# Interface mutations in a minibinder against RNA polymerase subunit sigma-24

A binder for this site on RNA polymerase subunit sigma-24, from Eubacteriales, faces a mixed chemical problem. The largely helical surface presents aromatic rings and leucines among charged side chains, so covering its nonpolar parts risks stripping water from charges that then need new partners.

Target sequence: MHTSVIDFDTCGQLIHASQDRLYRLAYCYVKNEHDALDIVGEATYKALVSLHTLQRADRFDAWMTSLVIHTALDWLRKNRRLVPTEHEVLDIIPAHEPDLTPEEQMDLYYLLDSLPTEERTYLILHYFEGRSFPEMAEILSMPEAKLKSRFYRILHRLRAHLKEESL

Starting minibinder, 87 residues: SRLKRDIEQQRRLLLEFIPESNKPGFNRMVDRLLERADNADDDDELEDIADDMAIVLRIHEILLPEEDKREFRRRGGGRRELFRRLA

Predicted complex (target, then binder):
């Protein structure tokens, strides 16, 4: 049986070094600072408890990323958020921010926020995290061919929206 | 090319706003887009690359604090730069 490839102190140091990225990743799901910090904290605990399951030190980043994503998805299922709005309280009060047209803001912004969490996860991993499809398949525990098919279906819809915007 | 120049301009600007820990992923994706642009054979692929860059920019922009979002957009960041037609 293999021993842990990194120790608890090293694990903690790696998480601390990445905590801004991990926080923003969690924030993509819950859009709330308190909940995002709670998710990162819970994922950190899970990482320390499960450290012995990490088989290669060079896989730590992907492994930790997977833990944050699954913790966030579990959080959403358990909390069954009663949605006051898709937008936070800030959306209720009219802003005097006229820099973007309503169409520009609504089209791309609305599309990303309206995606099911599964589809949003694909975009976050690929475009935000810069993950290859094999990495994404590993992180999400799904066959790569299925992932590619779903990703390109979503991408086709996004590209159609971008073309409408540029006219 | 003009597309590559626009992509690099947007990269330089957004790097002023995103956290250091997010920069490696952002740069990996942008490098991938630039390599595709170098190898592009037709205008359809160039247009797809521009669309993908718009997605990259929007995903990172949404996560910025509101003050930083406004400043990024004010300095020409985001979809305004990607409304230009490929030529």
């Amino acid at each position: 049986m293999h021993t842990s490839v990194i120790d608890f102190d090293t694990c903690g140091q790696l998480i601390h070094a990445s905590q801004d990225r991990l926080y923003r990743l969690a924030y993509c799901y819950v859009k709330n600072e308190h909940d995002a910090l709670d998710i990162v904290g819970e994922a950190t605990y899970k990482a320390l408890v499960s450290l012995h399951t990490l088989q290669r030190a060079d896989r730590f980043d992907a492994w930790m990323t997977s833990l944050v994503i699954h913790t966030a998805l579990d959080w959403l299922r358990k909390n069954r958020r009663l949605v006051p709005t898709e937008h936070e309280v800030l959306d209720i009060i009219p802003a005097h921010e006229p820099d973007l047209t309503p169409e520009e803001q609504m089209d791309l912004y609305y599309l990303l926020d309206s995606l099911p969490t599964e589809e949003r996860t694909y975009l976050i991993l690929h475009y935000f995290e810069g993950r290859s499809f094999p990495e994404m398949a590993e992180i999400l525990s799904m066959p790569e061919a299925k992932l590619k098919s779903r990703f390109y279906r979503i991408l086709h819809r996004l590209r159609a929206h971008l073309k409408e915007e540029s006219l | 090319s003009r597309l590559k120049r626009d992509i690099e301009q947007q990269r330089r600007l957004l790097l002023e706003f995103i956290p250091e820990s997010n920069k490696p992923g952002f740069n990996r994706m942008v490098d991938r887009l630039l390599e595709r642009a170098d190898n592009a054979d037709d205008d359809d692929e160039l247009e797809d690359i521009a669309d993908d860059m718009a997605i990259v920019l929007r995903i990172h922009e949404i996560l910025l604090p509101e003050e930083d979002k406004r400043e990024f957009r004010r300095r020409g960041g985001g979809r305004r730069e990607l409304f230009r037609r490929l030529a």

All structures and binding effects described here come from computation, and none is measured in the laboratory. Each candidate carries mutations in the binder and is compared with its parent, the best design up to that point.

## 1. R79Y

R79Y is predicted, relative to the starting design, to be beneficial for binding the target. In binder helix 5, the arginine forms a salt bridge with target E165. Tyrosine keeps that partner through a hydrogen bond and also rests against target L162, suggesting that a ring with a polar tip suits this mixed patch. Elsewhere, salt bridges join binder D51 to target K163 and binder R58 to target D107. This candidate becomes the parent.

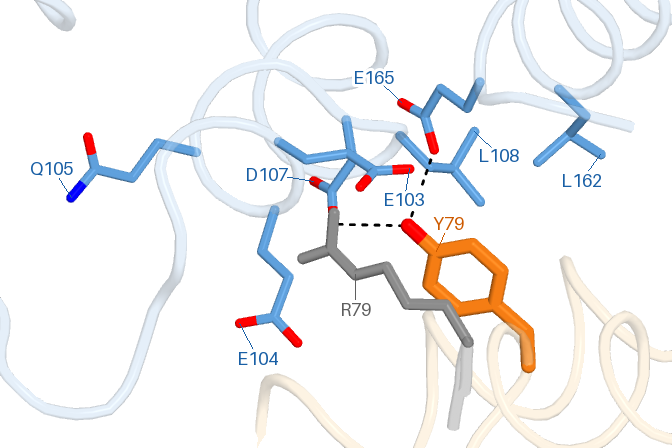
R79Y near target D107, L108, L162 and E165, with the old side chain in gray, the new one in orange and target residues in blue. Here and below, any dashes link polar atoms that lie close in one sampled model; only those that persist from model to model count as bonds in the text.

## 2. S21A

S21A produces essentially unaltered binding in the model. Serine and alanine at this helix 2 position both lie against target D20, so the hydroxyl appears dispensable. Contacts shift elsewhere without net benefit, and the parent is retained.

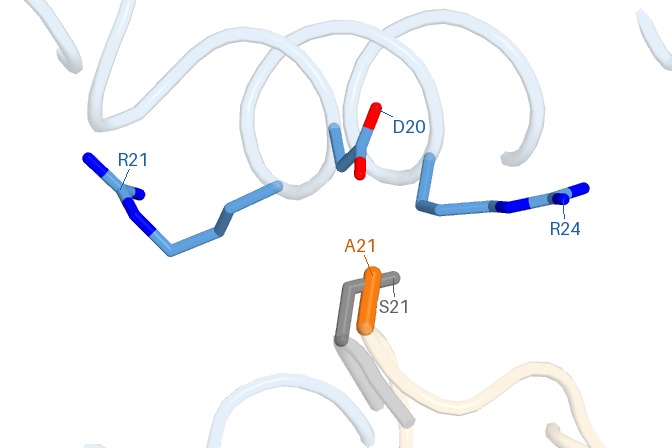
S21A beside target D20, R21 and R24.

## 3. D48T+F83R

The predicted binding outlook for D48T+F83R is negative. In helix 3, threonine still touches target R159 but loses the aspartate's salt bridge to it. In helix 5, a phenylalanine that only grazes target L162 becomes an arginine that contacts target L162 and S166 and hydrogen-bonds to the L162 backbone. The cost could lie in the lost charge pair or in placing a charge beside a leucine, and this candidate cannot separate them. Neither mutation is kept.

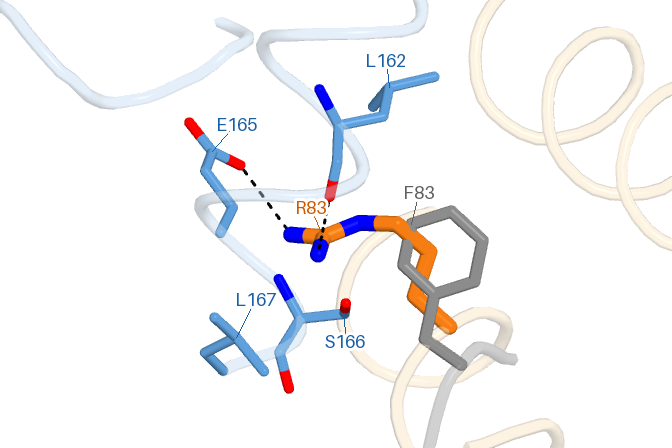
F83R with target L162, E165, S166 and L167.

## 4. I59H

As for I59H, the binder is expected to end up binding far worse. The parent's isoleucine, in helix 3, sits against the rings of target Y127 and F128, whereas the histidine variant has no reliable placement on the target. A flat, polar imidazole is probably a poor substitute for branched hydrocarbon in this aromatic patch. Isoleucine stays.

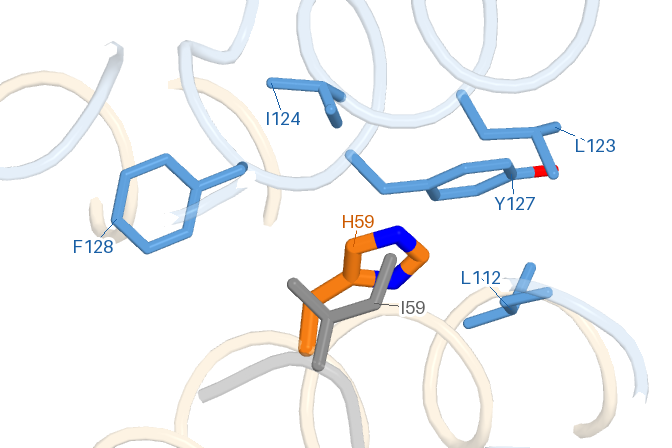
I59H among target L123, I124, Y127 and F128.

## 5. S21L

With S21L, the modelled complex seems much more loosely bound. Serine lies next to target D20, but leucine yields no trustworthy bound arrangement. Since alanine is tolerated, the likely difficulty is fitting a bulky nonpolar group against this charged stretch of the target. The parent is unchanged.

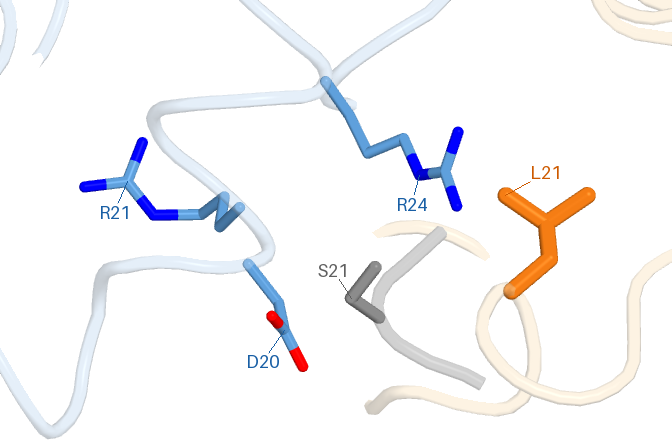
S21L laid onto the parent's pose, near target D20, R21 and R24.

## 6. G25V

In summary, G25V is a large predicted setback. The helix 2 glycine just brushes target F128, E129 and G130. Valine presses against target E129, while binder R28 loses its hydrogen bond to that residue's backbone, and binder S21 and M29 lose contact with target D20 and H126, respectively. A new hydrogen bond from binder H60 to the target Y127 backbone does not compensate. Glycine probably lets the helix approach closely, and it is retained.

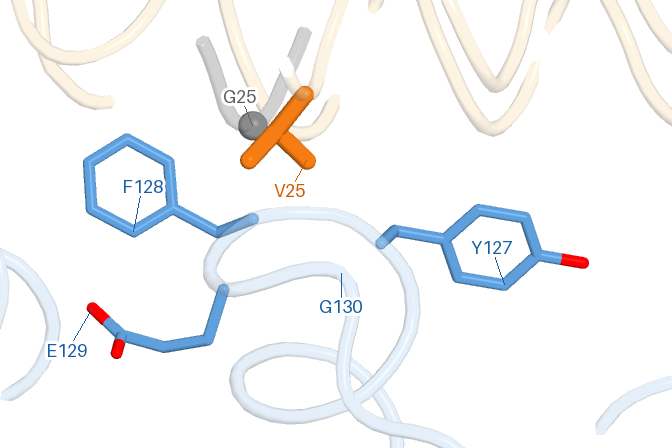
G25V facing target Y127, F128, E129 and G130.

## 7. H60L

H60L is likely, relative to this parent, to be strongly detrimental to predicted binding. The helix 3 histidine leans on target F128, and the leucine variant cannot be positioned with confidence. Leucine can ordinarily pack against a phenyl ring too, so that contact alone does not explain the result. The mutation is not adopted.

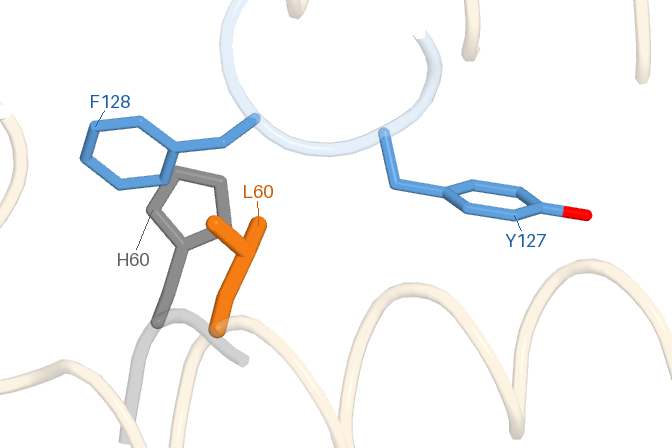
H60L next to target Y127 and F128.

## 8. H60R

What H60R produces is weaker computed binding. Arginine preserves the histidine's contact with target F128 and adds a hydrogen bond to its backbone, but binder N22 no longer touches that residue. The longer, charged side chain may disturb local packing by more than the new bond repays. The parent keeps histidine.

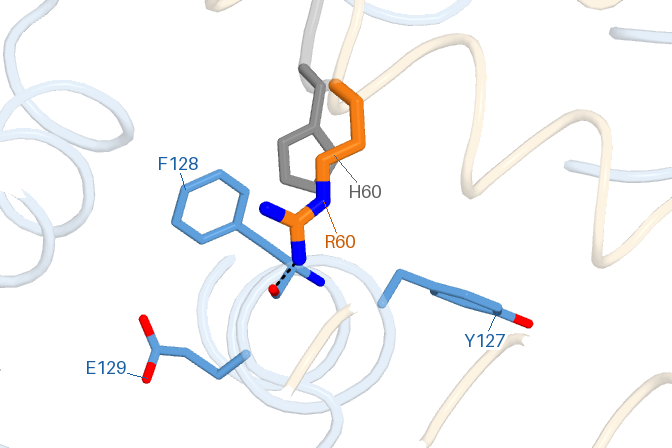
H60R alongside target Y127, F128 and E129.

## 9. I55S

The modelled binding outlook for I55S is strongly negative. From helix 3, isoleucine spans target L108, Y127, L158 and L162. With serine, no dependable complex emerges, plausibly because a small polar group leaves this hydrophobic surface unfilled. The candidate is set aside.

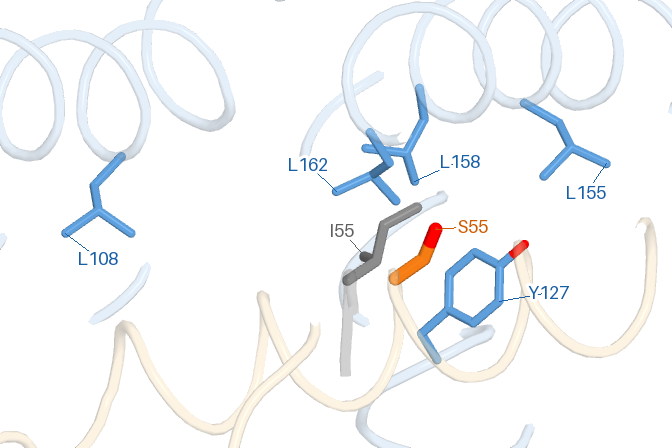
I55S among target L108, Y127, L158 and L162.

## 10. I59R

As for I59R, the binder is predicted to end up binding far worse. The isoleucine that meets target Y127 and F128 is again removed, and again the binder's placement is uncertain. Together, the histidine and arginine results suggest that this patch needs a compact nonpolar partner. The parent stands.

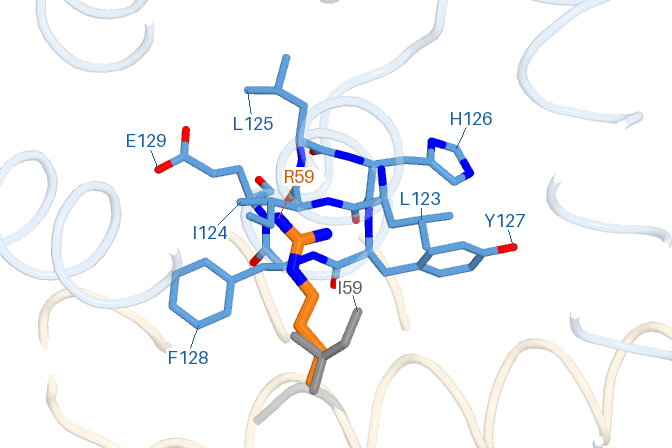
I59R superimposed on the parent's pose, with target L123, I124, Y127 and F128.

## 11. R32H+D52G

With R32H+D52G, the computed complex seems far more loosely bound. In helix 2, histidine gives up the arginine's hydrogen bond to the target G130 backbone and finds no lasting contact. In helix 3, binder D52 packs against and hydrogen-bonds to target Y127 and pairs with target R159, whereas glycine scarcely reaches the tyrosine. Binder D51 picks up a salt bridge to target R159 without rescuing the candidate. Either loss could matter, as could glycine's low helix propensity, and neither mutation is kept.

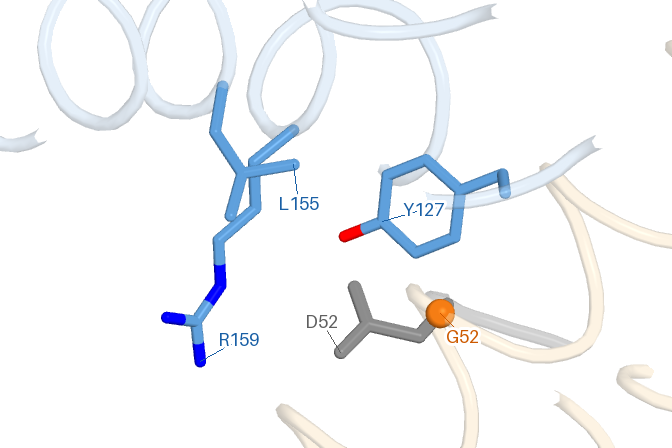
D52G near target Y127, L155 and R159.

## 12. R36Q+R80H

R36Q+R80H amounts to a neutral change in predicted binding. Glutamine in helix 2 removes a positive charge near target R159 and makes no persistent contact. Histidine in helix 5 exchanges a salt bridge and backbone hydrogen bond with target E103 for packing against target E104. Relieved repulsion may offset lost attraction, or both may be minor. The parent is retained.

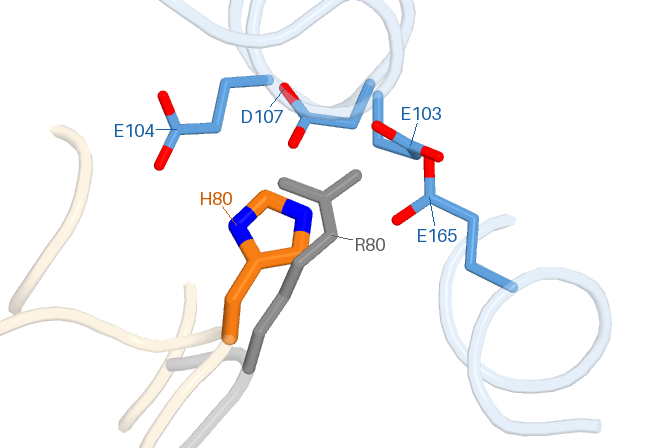
R80H with target E103, E104, D107 and E165.

## 13. R58A

R58A is predicted, relative to the parent, to be highly beneficial for binding the target. The helix 3 arginine forms a salt bridge with target D107 and touches target L108. Alanine gives up the bridge and nestles against target L108 and Y109. Binder E61 gains packing and a hydrogen bond with target Y109, and binder I59 reaches target I124, although contacts with target K163 and between binder I55 and target L108 lapse. The small methyl group may let the helix seat better on this nonpolar patch. The new parent carries R79Y+R58A.

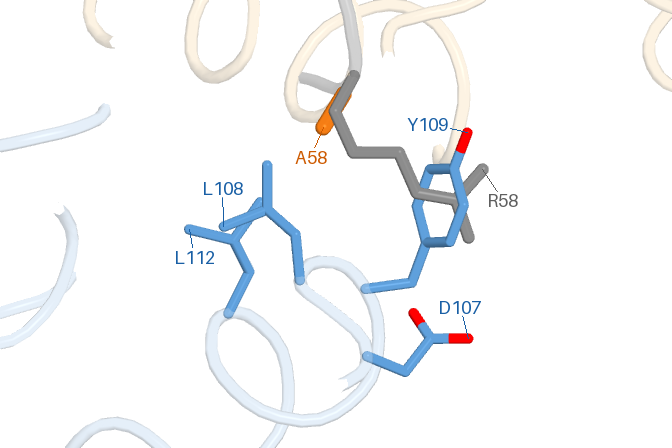
R58A facing target D107, L108, Y109 and L112.

## 14. N22D+I62S

What N22D+I62S produces is tighter predicted binding. In helix 2, aspartate keeps the asparagine's contacts with target R24 and F128 and adds a salt bridge to that arginine. In helix 3, serine trades the isoleucine's packing against target Y109 for a hydrogen bond to target K31, while binder I59 loses touch with target I124. Both new side chains plausibly complement positive charges on the target, but their separate contributions are unknown. Both are carried into the parent.

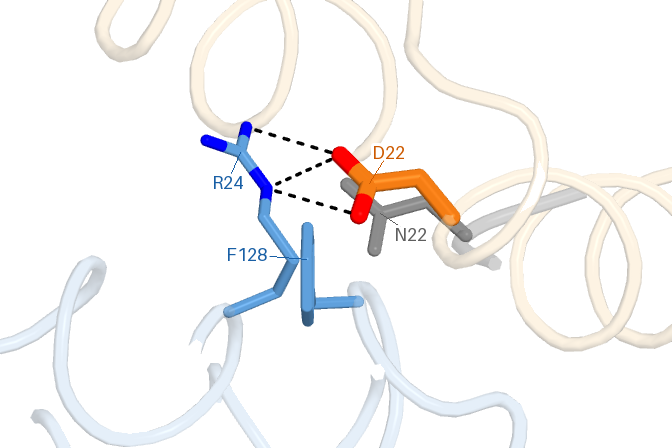
N22D beside target R24 and F128.

## 15. E61D+R80H

The computed binding outlook for E61D+R80H is neutral. In helix 3, the shorter aspartate preserves the glutamate's packing and hydrogen bond with target Y109. Binder R80 now forms salt bridges with target D107 and E165, which histidine only skims, and binder R73 gains a hydrogen bond to target Y109. As in candidate 12, the arginine's charge pairs appear replaceable, at least alongside a second mutation. The parent is unchanged.

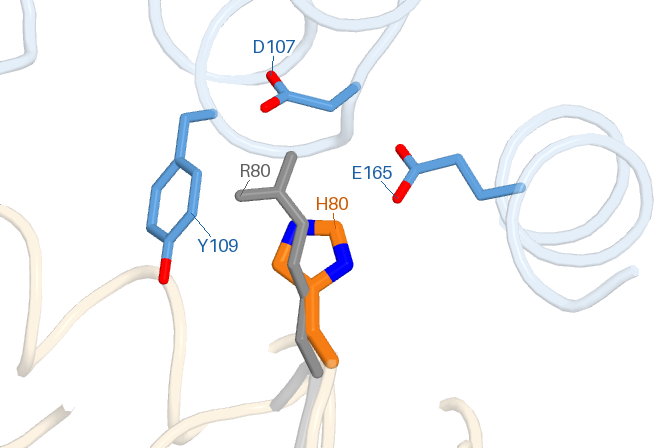
R80H near target D107, Y109 and E165.

## 16. H60L

As for H60L on the current parent, the binder is expected to bind about as well as before. Leucine rests against target F128 as histidine does. The same mutation is severely damaging in candidate 7, so R58A+N22D+I62S may have made the interface less dependent on this position, though the local contacts do not show how. Histidine stays.

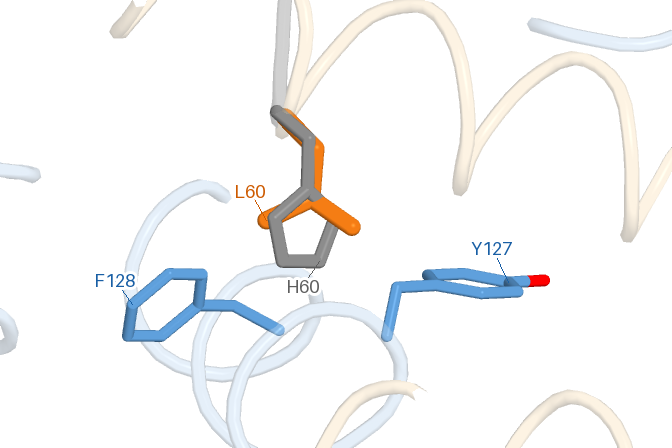
H60L with target Y127 and F128.

## 17. I55Y

With I55Y, the modelled complex seems just as tightly bound. Isoleucine in this parent contacts target Y127 and L158, and tyrosine additionally reaches target L108, L155 and L162, while binder Y79 loses its packing against target E165. Read with I55S, this suggests that the position needs hydrophobic bulk but gains little beyond isoleucine. The parent is retained.

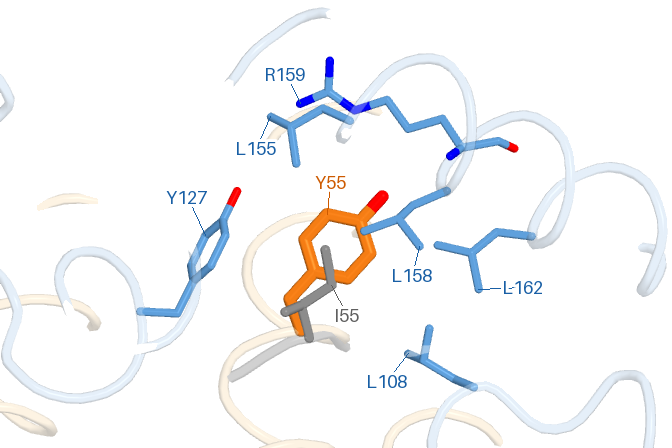
I55Y among target L108, Y127, L155, L158 and L162.

## 18. D48Y

In summary, D48Y is predicted to be a neutral change. Tyrosine lies along target R159 without the aspartate's salt bridge, so that bridge seems dispensable here, perhaps because ring packing substitutes for it. Since both the side chain and the parent differ from candidate 3, the cause of that setback remains unresolved. The mutation is not carried forward.

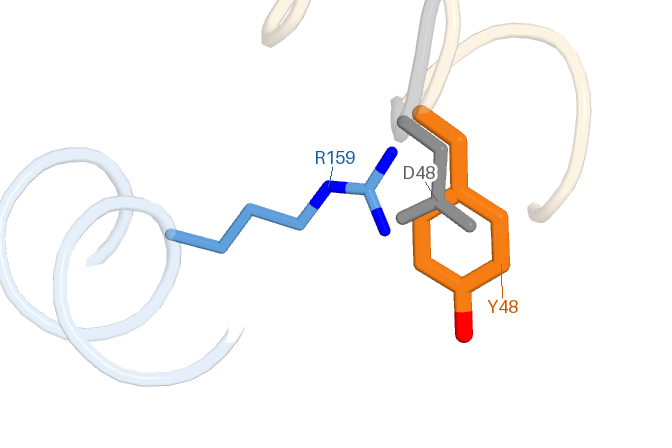
D48Y next to target R159.

## The best design and what the target favors

The best design is candidate 14, which carries N22D+R58A+I62S+Y79 in the sense that R79Y joins the other three mutations. It is predicted to bind far better than the starting design, and its interface is modelled with confidence.

Final sequence: SRLKRDIEQQRRLLLEFIPESDKPGFNRMVDRLLERADNADDDDELEDIADDMAIVLAIHESLLPEEDKREFRRRGGGYRELFRRLA

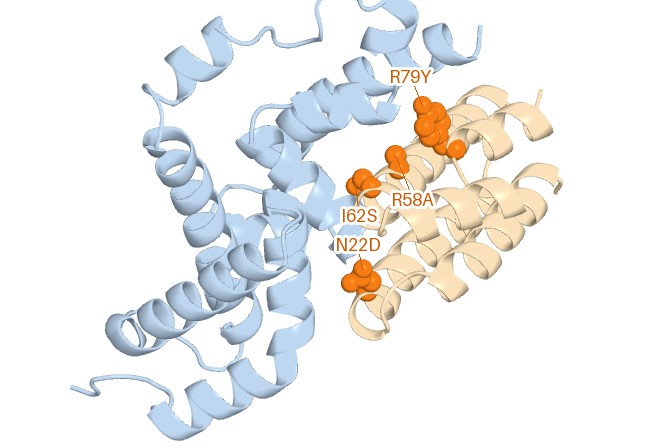
The whole final complex, with the target in pale blue, the binder in pale orange and the side chains that differ from the start as orange spheres.

The predictions favor a nonpolar core on binder helix 3. Binder I59 meets target L123, Y127 and F128, and position 55 needs a substantial side chain, isoleucine or tyrosine, against target Y127 and L158. Small residues are favored where the helices approach the target: glycine at binder position 25, alanine at 58, and serine or alanine at 21.

Around that core, the models favor tyrosine at binder position 79, where it combines packing on target leucines with a hydrogen bond to target E165. Binder D22 and S62, facing target R24 and K31, are supported as a pair. So are binder R32, on the target G130 backbone, and binder D52, on target Y127 and R159.

The predictions argue against polar or charged replacements at binder position 59, a small polar residue at 55, and added bulk at 21 or 25. Histidine is the safest choice at 60, since arginine does worse and tolerance of leucine depends on the parent. Extra contacts alone are an unreliable guide: I55Y widens its packing without benefit, while R58A gives up a salt bridge and greatly improves predicted binding.